# Side-chain swaps in a nanobody against an Apibacter Rieske protein

## The starting design

The starting design is a nanobody modelled against a Rieske domain-containing protein from Apibacter, or possibly one domain of it. All structures and binding outcomes here come from computation, not measurement.

Target sequence: MIKKNINLFLFFLIFSLFTHCTNGDKTISCFPNTSINVALDLGLPSNQNLASINGYVYVPAGPLSGTRGLIVINTSQGFVAYDRNAPHICPSESSTLEVVDDFYILCPDDGAQWLFNGQPIGDKAAGRPPKSYPAQLIGNMVYINYN

Starting nanobody: DVQLVESGGGLVQAGGSLRLSCAASGFTFSKYNMYWGRQAPGKGREWVSGIEAEDGAIAYASSVKGRFTISRDNAKNTLYLQMNNLKPEDTALYYCVKDPGSSSSYGDGPLGILYWGQGTQVTVSS

Residues are numbered sequentially along each chain, without an antibody scheme. The binder's Tyr35 (CDR1), Val97 and Leu114 (CDR3), and Trp47 and Trp116 (framework) surround target Phe103. Binder Tyr35 and Asp99 hydrogen-bond to target Gln113. Further along CDR3, Tyr106 lies against target Asp110 and Gly111, and Leu111 against target Leu106. Each variant is built on, and compared with, the best design so far, called the template.

## D108A

Taken alone, D108A is predicted to weaken binding. Binder Asp108, in CDR3, has no stable target contact, and the variant cannot be placed reliably, so contacts offer no explanation.

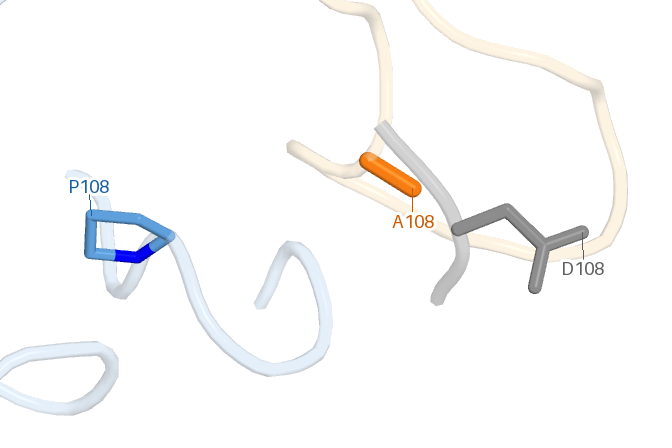
D108A laid onto the template pose near target Pro108, with the old side chain gray, the new one orange and target residues blue. Here and below, any dashes link polar atoms that lie close in one sampled model; the text goes by what most predictions agree on, which may be fewer bonds.

## D99G + S103G + L111P

D99G + S103G + L111P probably leaves the binder attached far less tightly, and its pose is uncertain. The swaps remove binder Asp99's hydrogen bonds to target Tyr104 and Gln113 and replace the leucine on target Leu106. Binder Ser103 has no lasting contact, but two glycines and a proline could also reshape CDR3.

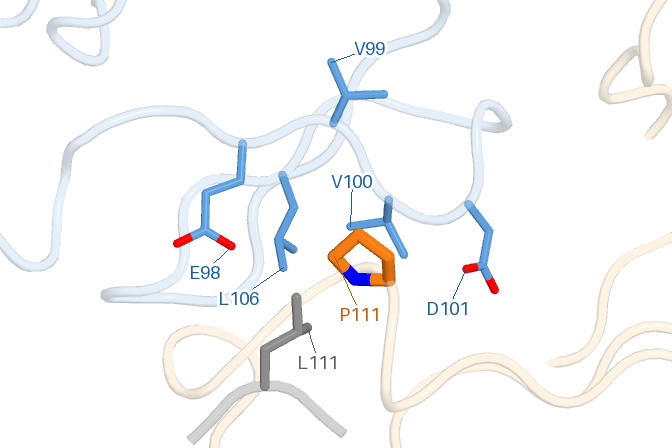
L111P overlaid on the template pose, with target Val100 and Leu106.

## E52Q + L111M

E52Q + L111M is predicted to lower affinity sharply. Binder Glu52, in CDR2, only grazes target Gly122 and Asp123, while binder Leu111 rests on target Leu106. Both swaps are conservative, and without a dependable pose the loss is unexplained.

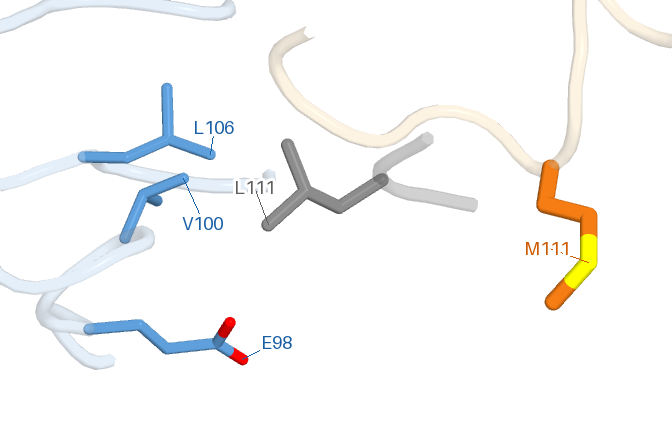
L111M overlaid on the template pose, with target Glu98, Val100 and Leu106.

## L111Y + L114F

With L111Y + L114F, the modelled complex seems much looser and has no convincing arrangement. Binder Leu114 fits among target Val100, Asp101, Phe103 and Tyr104, where a ring may be too bulky. The tyrosine beside target Leu106 could equally be responsible.

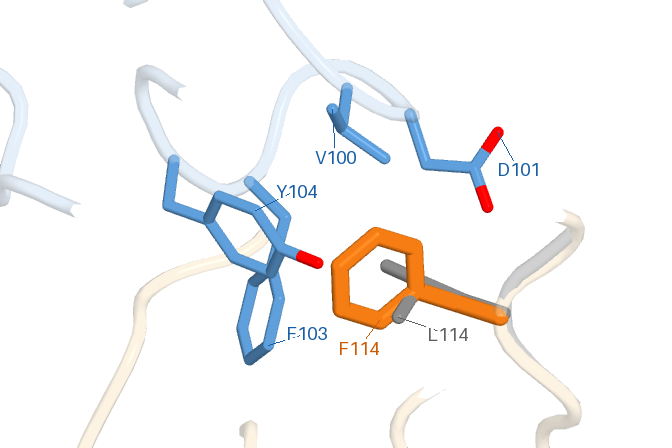
L114F overlaid on the template pose, with target Val100, Asp101, Phe103 and Tyr104.

## D99S + L111A + L114D

For D99S + L111A + L114D, the computed verdict is strongly detrimental, with no reliable pose. Serine may not reach binder Asp99's partners, and alanine offers target Leu106 little surface. Aspartate would bring charge against target Phe103 and the acidic Asp101.

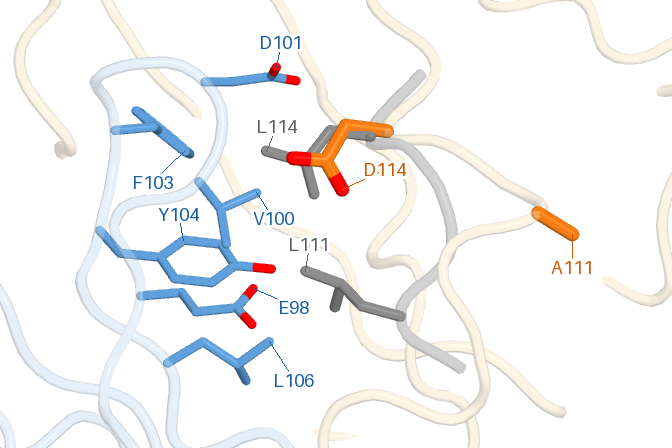
L114D and L111A overlaid on the template pose, with target Asp101, Phe103 and Leu106.

## Y35F + E52D + Y106V

Y35F + E52D + Y106V may well bind far less tightly, and the model cannot place it. Phenylalanine lacks the hydroxyl that bonds to target Gln113, and valine removes the ring from target Asp110 and Gly111. Shortening the peripheral binder Glu52 has no separable effect.

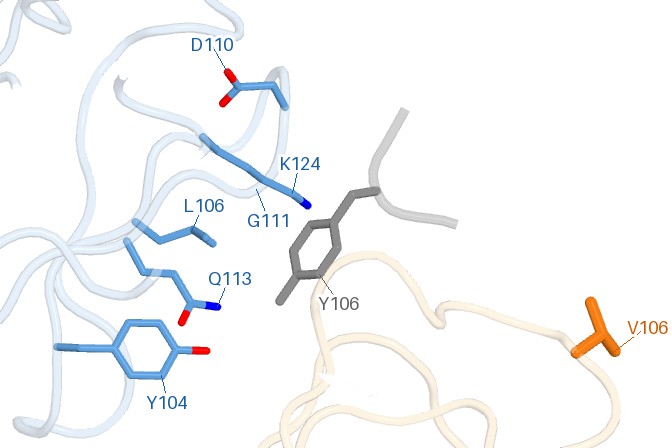
Y106V overlaid on the template pose, with target Asp110, Gly111 and Lys124.

## E52P + L111Q

E52P + L111Q probably loosens binding, and no clear pose emerges. Glutamine puts a polar amide where leucine meets target Leu106, and proline may distort CDR2. The starting design remains the template.

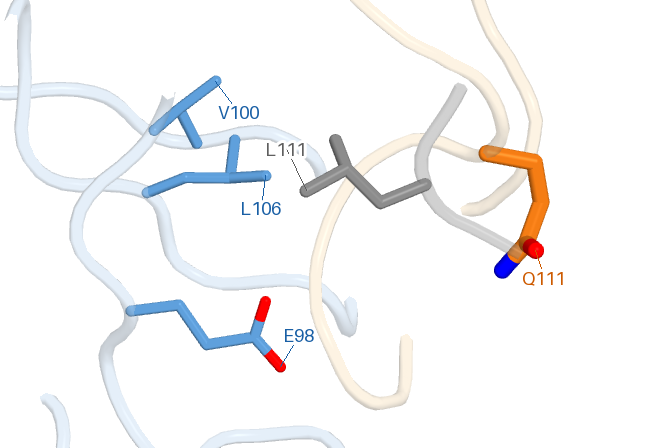
L111Q overlaid on the template pose, with target Glu98, Val100 and Leu106.

## E52F + G112Y + I113K

E52F + G112Y + I113K is predicted to enhance affinity and becomes the template. Binder Phe52 packs against target Ile121, where glutamate only skimmed neighbouring residues. In CDR3, two previously unengaged positions reach the target: Tyr112 covers target Leu106 and Pro108, and Lys113 brushes target Asp101. Binder Tyr106 also gains target Pro108. Added nonpolar burial is a plausible cause, though no swap can be credited alone.

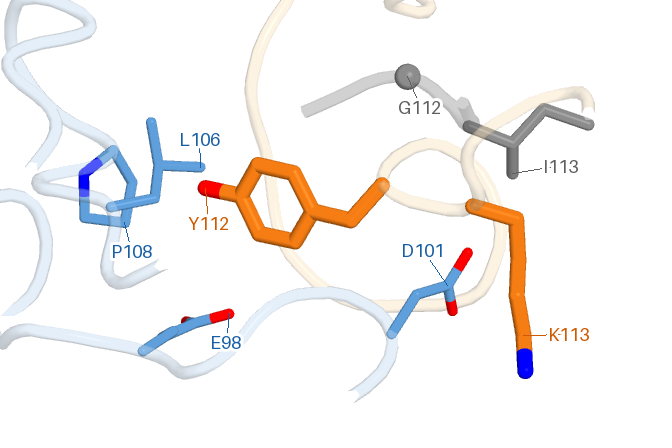
G112Y and I113K with target Glu98, Asp101, Leu106 and Pro108.

## D108A

With D108A on this template, the modelled complex seems tighter, and the swap is kept. Neither side chain holds a steady contact, but binder Tyr106 gains a hydrogen bond to target Lys124 and leaves target Leu106. The same swap was unfavourable earlier, so its effect may depend on how the surrounding loop sits.

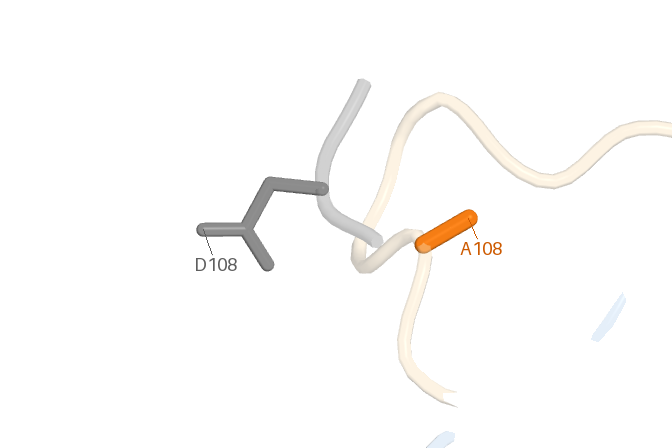
D108A, with the previous binder laid onto the new pose and no target residue close enough to draw.

## Y35E + Y106S

Y35E + Y106S is computed to be highly detrimental, leaving the pose unresolved. Glutamate replaces a ring on target Phe103 and Tyr104 with a charge that is costly to bury. Serine is probably too small to cover target Asp110 and Gly111 or reach target Lys124.

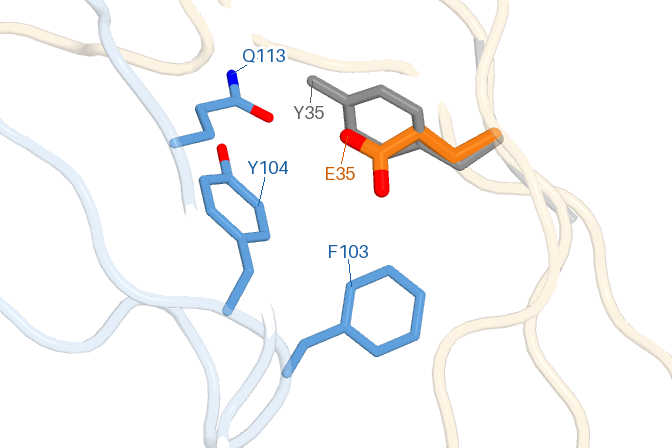
Y35E overlaid on the template pose, with target Phe103, Tyr104 and Gln113.

## N33E

On its own, N33E may well bind far less tightly, and it yields no trustworthy pose. Binder Asn33, in CDR1, makes only glancing contact with target Gln113. A longer, charged side chain may disturb the hydrogen bonding nearby.

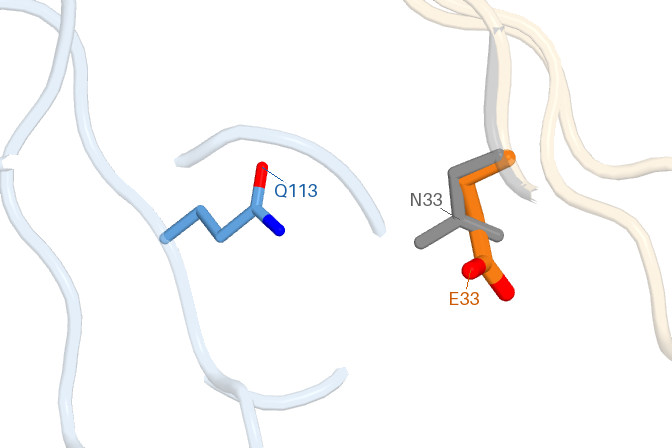
N33E overlaid on the template pose, with target Gln113.

## F52Y + L114M

F52Y + L114M probably weakens binding greatly. Binder Tyr52 stays on target Ile121 and adds a hydrogen bond to target Gln113. Binder Met114 keeps leucine's packing partners but loses a backbone hydrogen bond to target Asp101. Binder Tyr106 trades its bond to target Lys124 for packing on target Leu106, and binder Tyr112 leaves target Val100. These modest shifts only partly explain so large a drop.

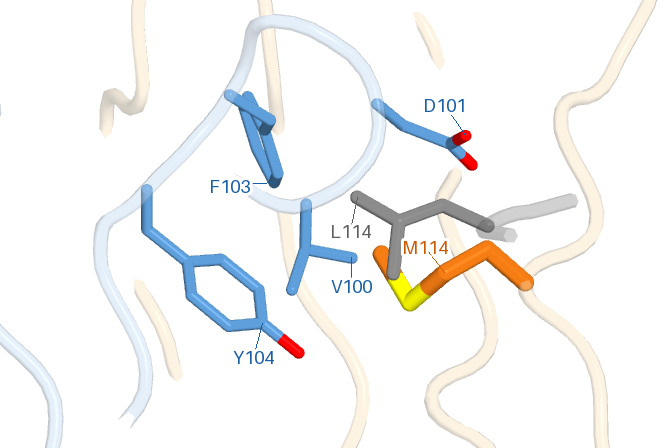
L114M with target Val100, Asp101, Phe103 and Tyr104.

## Y35N + K113R

Y35N + K113R is predicted to reduce affinity severely, with an uncertain pose. Arginine preserves the positive charge near target Asp101, whereas asparagine gives up the ring on target Phe103 and Tyr104. The lost ring is the likelier cause, although it is not tested separately.

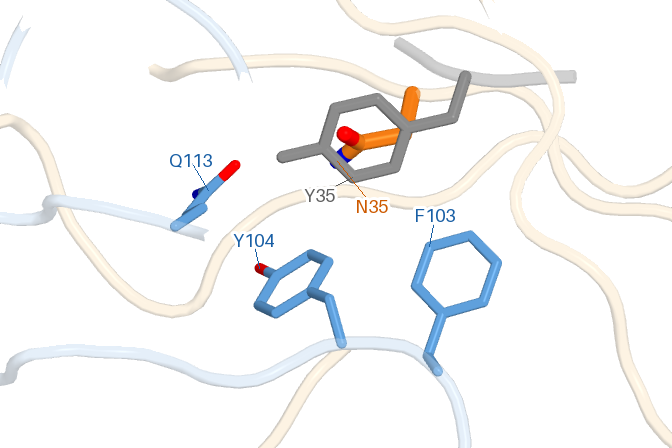
Y35N with target Phe103, Tyr104 and Gln113.

## K31D + A57S

With K31D + A57S, the modelled complex seems more tightly bound, and both swaps enter the template. Neither position, in CDR1 and CDR2 respectively, holds the target before or after. Binder Tyr106 gains a hydrogen bond to the backbone of target Asp110, suggesting an indirect effect.

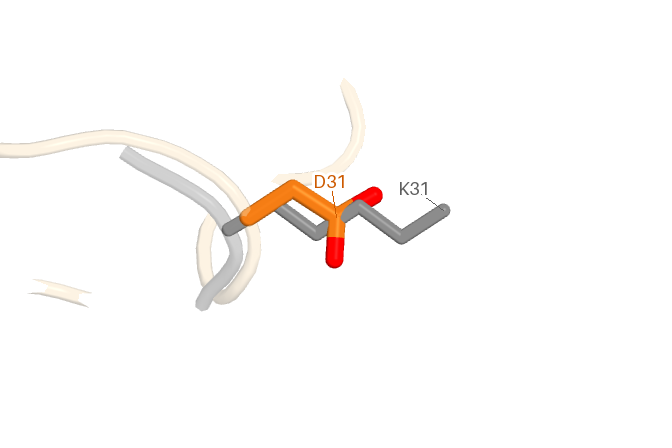
K31D, with no target residue close enough to draw.

## Y106L + A108H + Y112W

The computed verdict on Y106L + A108H + Y112W is unfavourable. Leucine loses all of binder Tyr106's packing and both its hydrogen bonds. Histidine touches target Pro108 as alanine does, while tryptophan meets target Leu106 and Pro108 instead of Val100. Binder Gly44 gains a backbone bond to target Ile53, but binder Gly109 loses one to target Glu98. The gains apparently fall short of the losses.

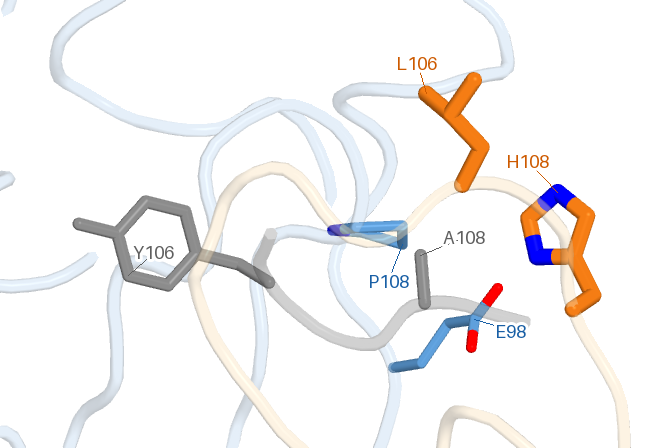
Y106L and A108H with target Glu98 and Pro108, the previous binder laid onto the new pose.

## N33E + Y106L

N33E + Y106L may well bind much more weakly. Leucine again disengages, and binder Glu33 grazes target Lys124 instead of Gln113. Binder Glu54 loses its salt bridge to that lysine, binder Asp55 nears the like-charged target Asp123, and backbone bonds to target Gln119 and Glu98 disappear. New contacts from binder Phe52 to target Gly122 and binder Asp99 to target Gln113 seem insufficient to compensate.

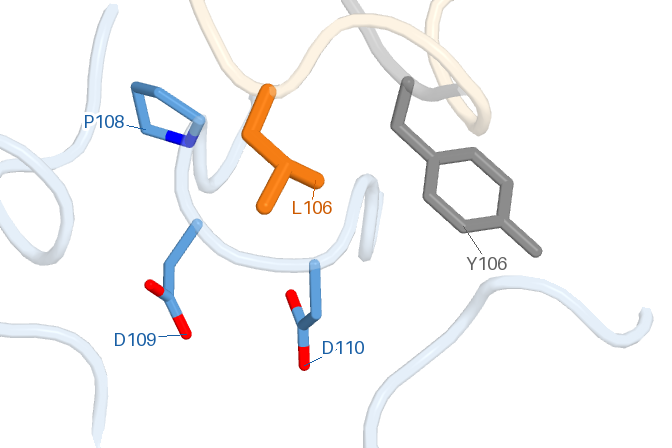
Y106L with target Pro108, Asp109 and Asp110, the previous binder laid onto the new pose.

## F52N + Y106T

F52N + Y106T probably leaves binding far weaker. Neither small polar residue holds the target, so the ring contacts with target Ile121 and the Pro108–Gly111 stretch vanish. So do the salt bridges from binder Glu54 to target Lys124 and binder Lys113 to target Asp101.

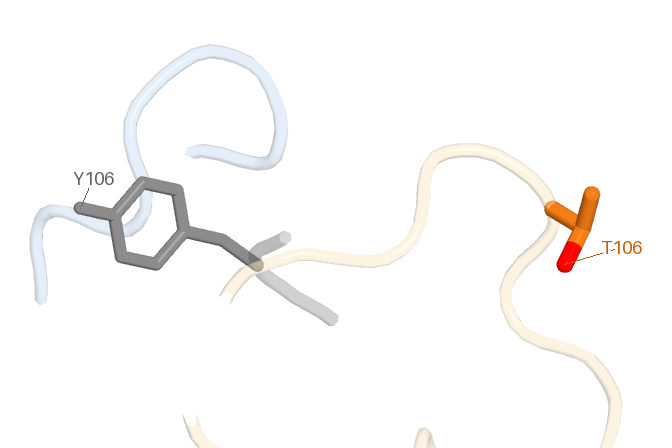
Y106T, with the previous binder laid onto the new pose and no target residue close enough to draw.

## The resulting design

The best design carries K31D + E52F + A57S + D108A + G112Y + I113K. It is predicted to bind far better than the start, with a confidently modelled interface.

Final nanobody: DVQLVESGGGLVQAGGSLRLSCAASGFTFSDYNMYWGRQAPGKGREWVSGIFAEDGSIAYASSVKGRFTISRDNAKNTLYLQMNNLKPEDTALYYCVKDPGSSSSYGAGPLYKLYWGQGTQVTVSS

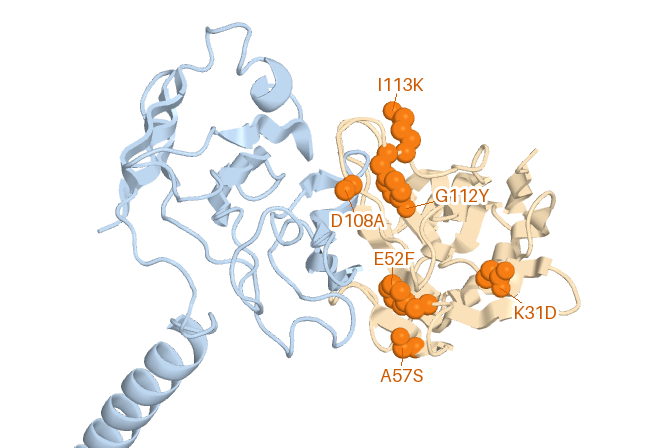
The whole complex, with the target pale blue, the binder pale orange and side chains that differ from the start as orange spheres.

## What the target asks of a binder

The predictions favor a nonpolar enclosure for target Phe103, formed by binder Tyr35, Trp47, Val97, Leu114 and Trp116. They also favor binder Phe52 on target Ile121, binder Tyr112 near target Val100, and binder Tyr106, whose ring and hydroxyl together engage target Pro108, Asp110, Gly111 and Lys124. Around this core, binder Arg45 and Lys113 pair with target Asp101, and binder Glu54 with target Lys124. Binder Tyr35 and Asp99 hydrogen-bond to target Gln113 and Tyr104, respectively.

The predictions disfavor glutamate at binder position 33. Every variant replacing binder Tyr35, Asp99, Tyr106, Leu111 or Leu114 also fares worse, although always alongside other swaps. Alanine at binder position 108 is favored only in the altered template, so a swap is best judged in the design that will carry it.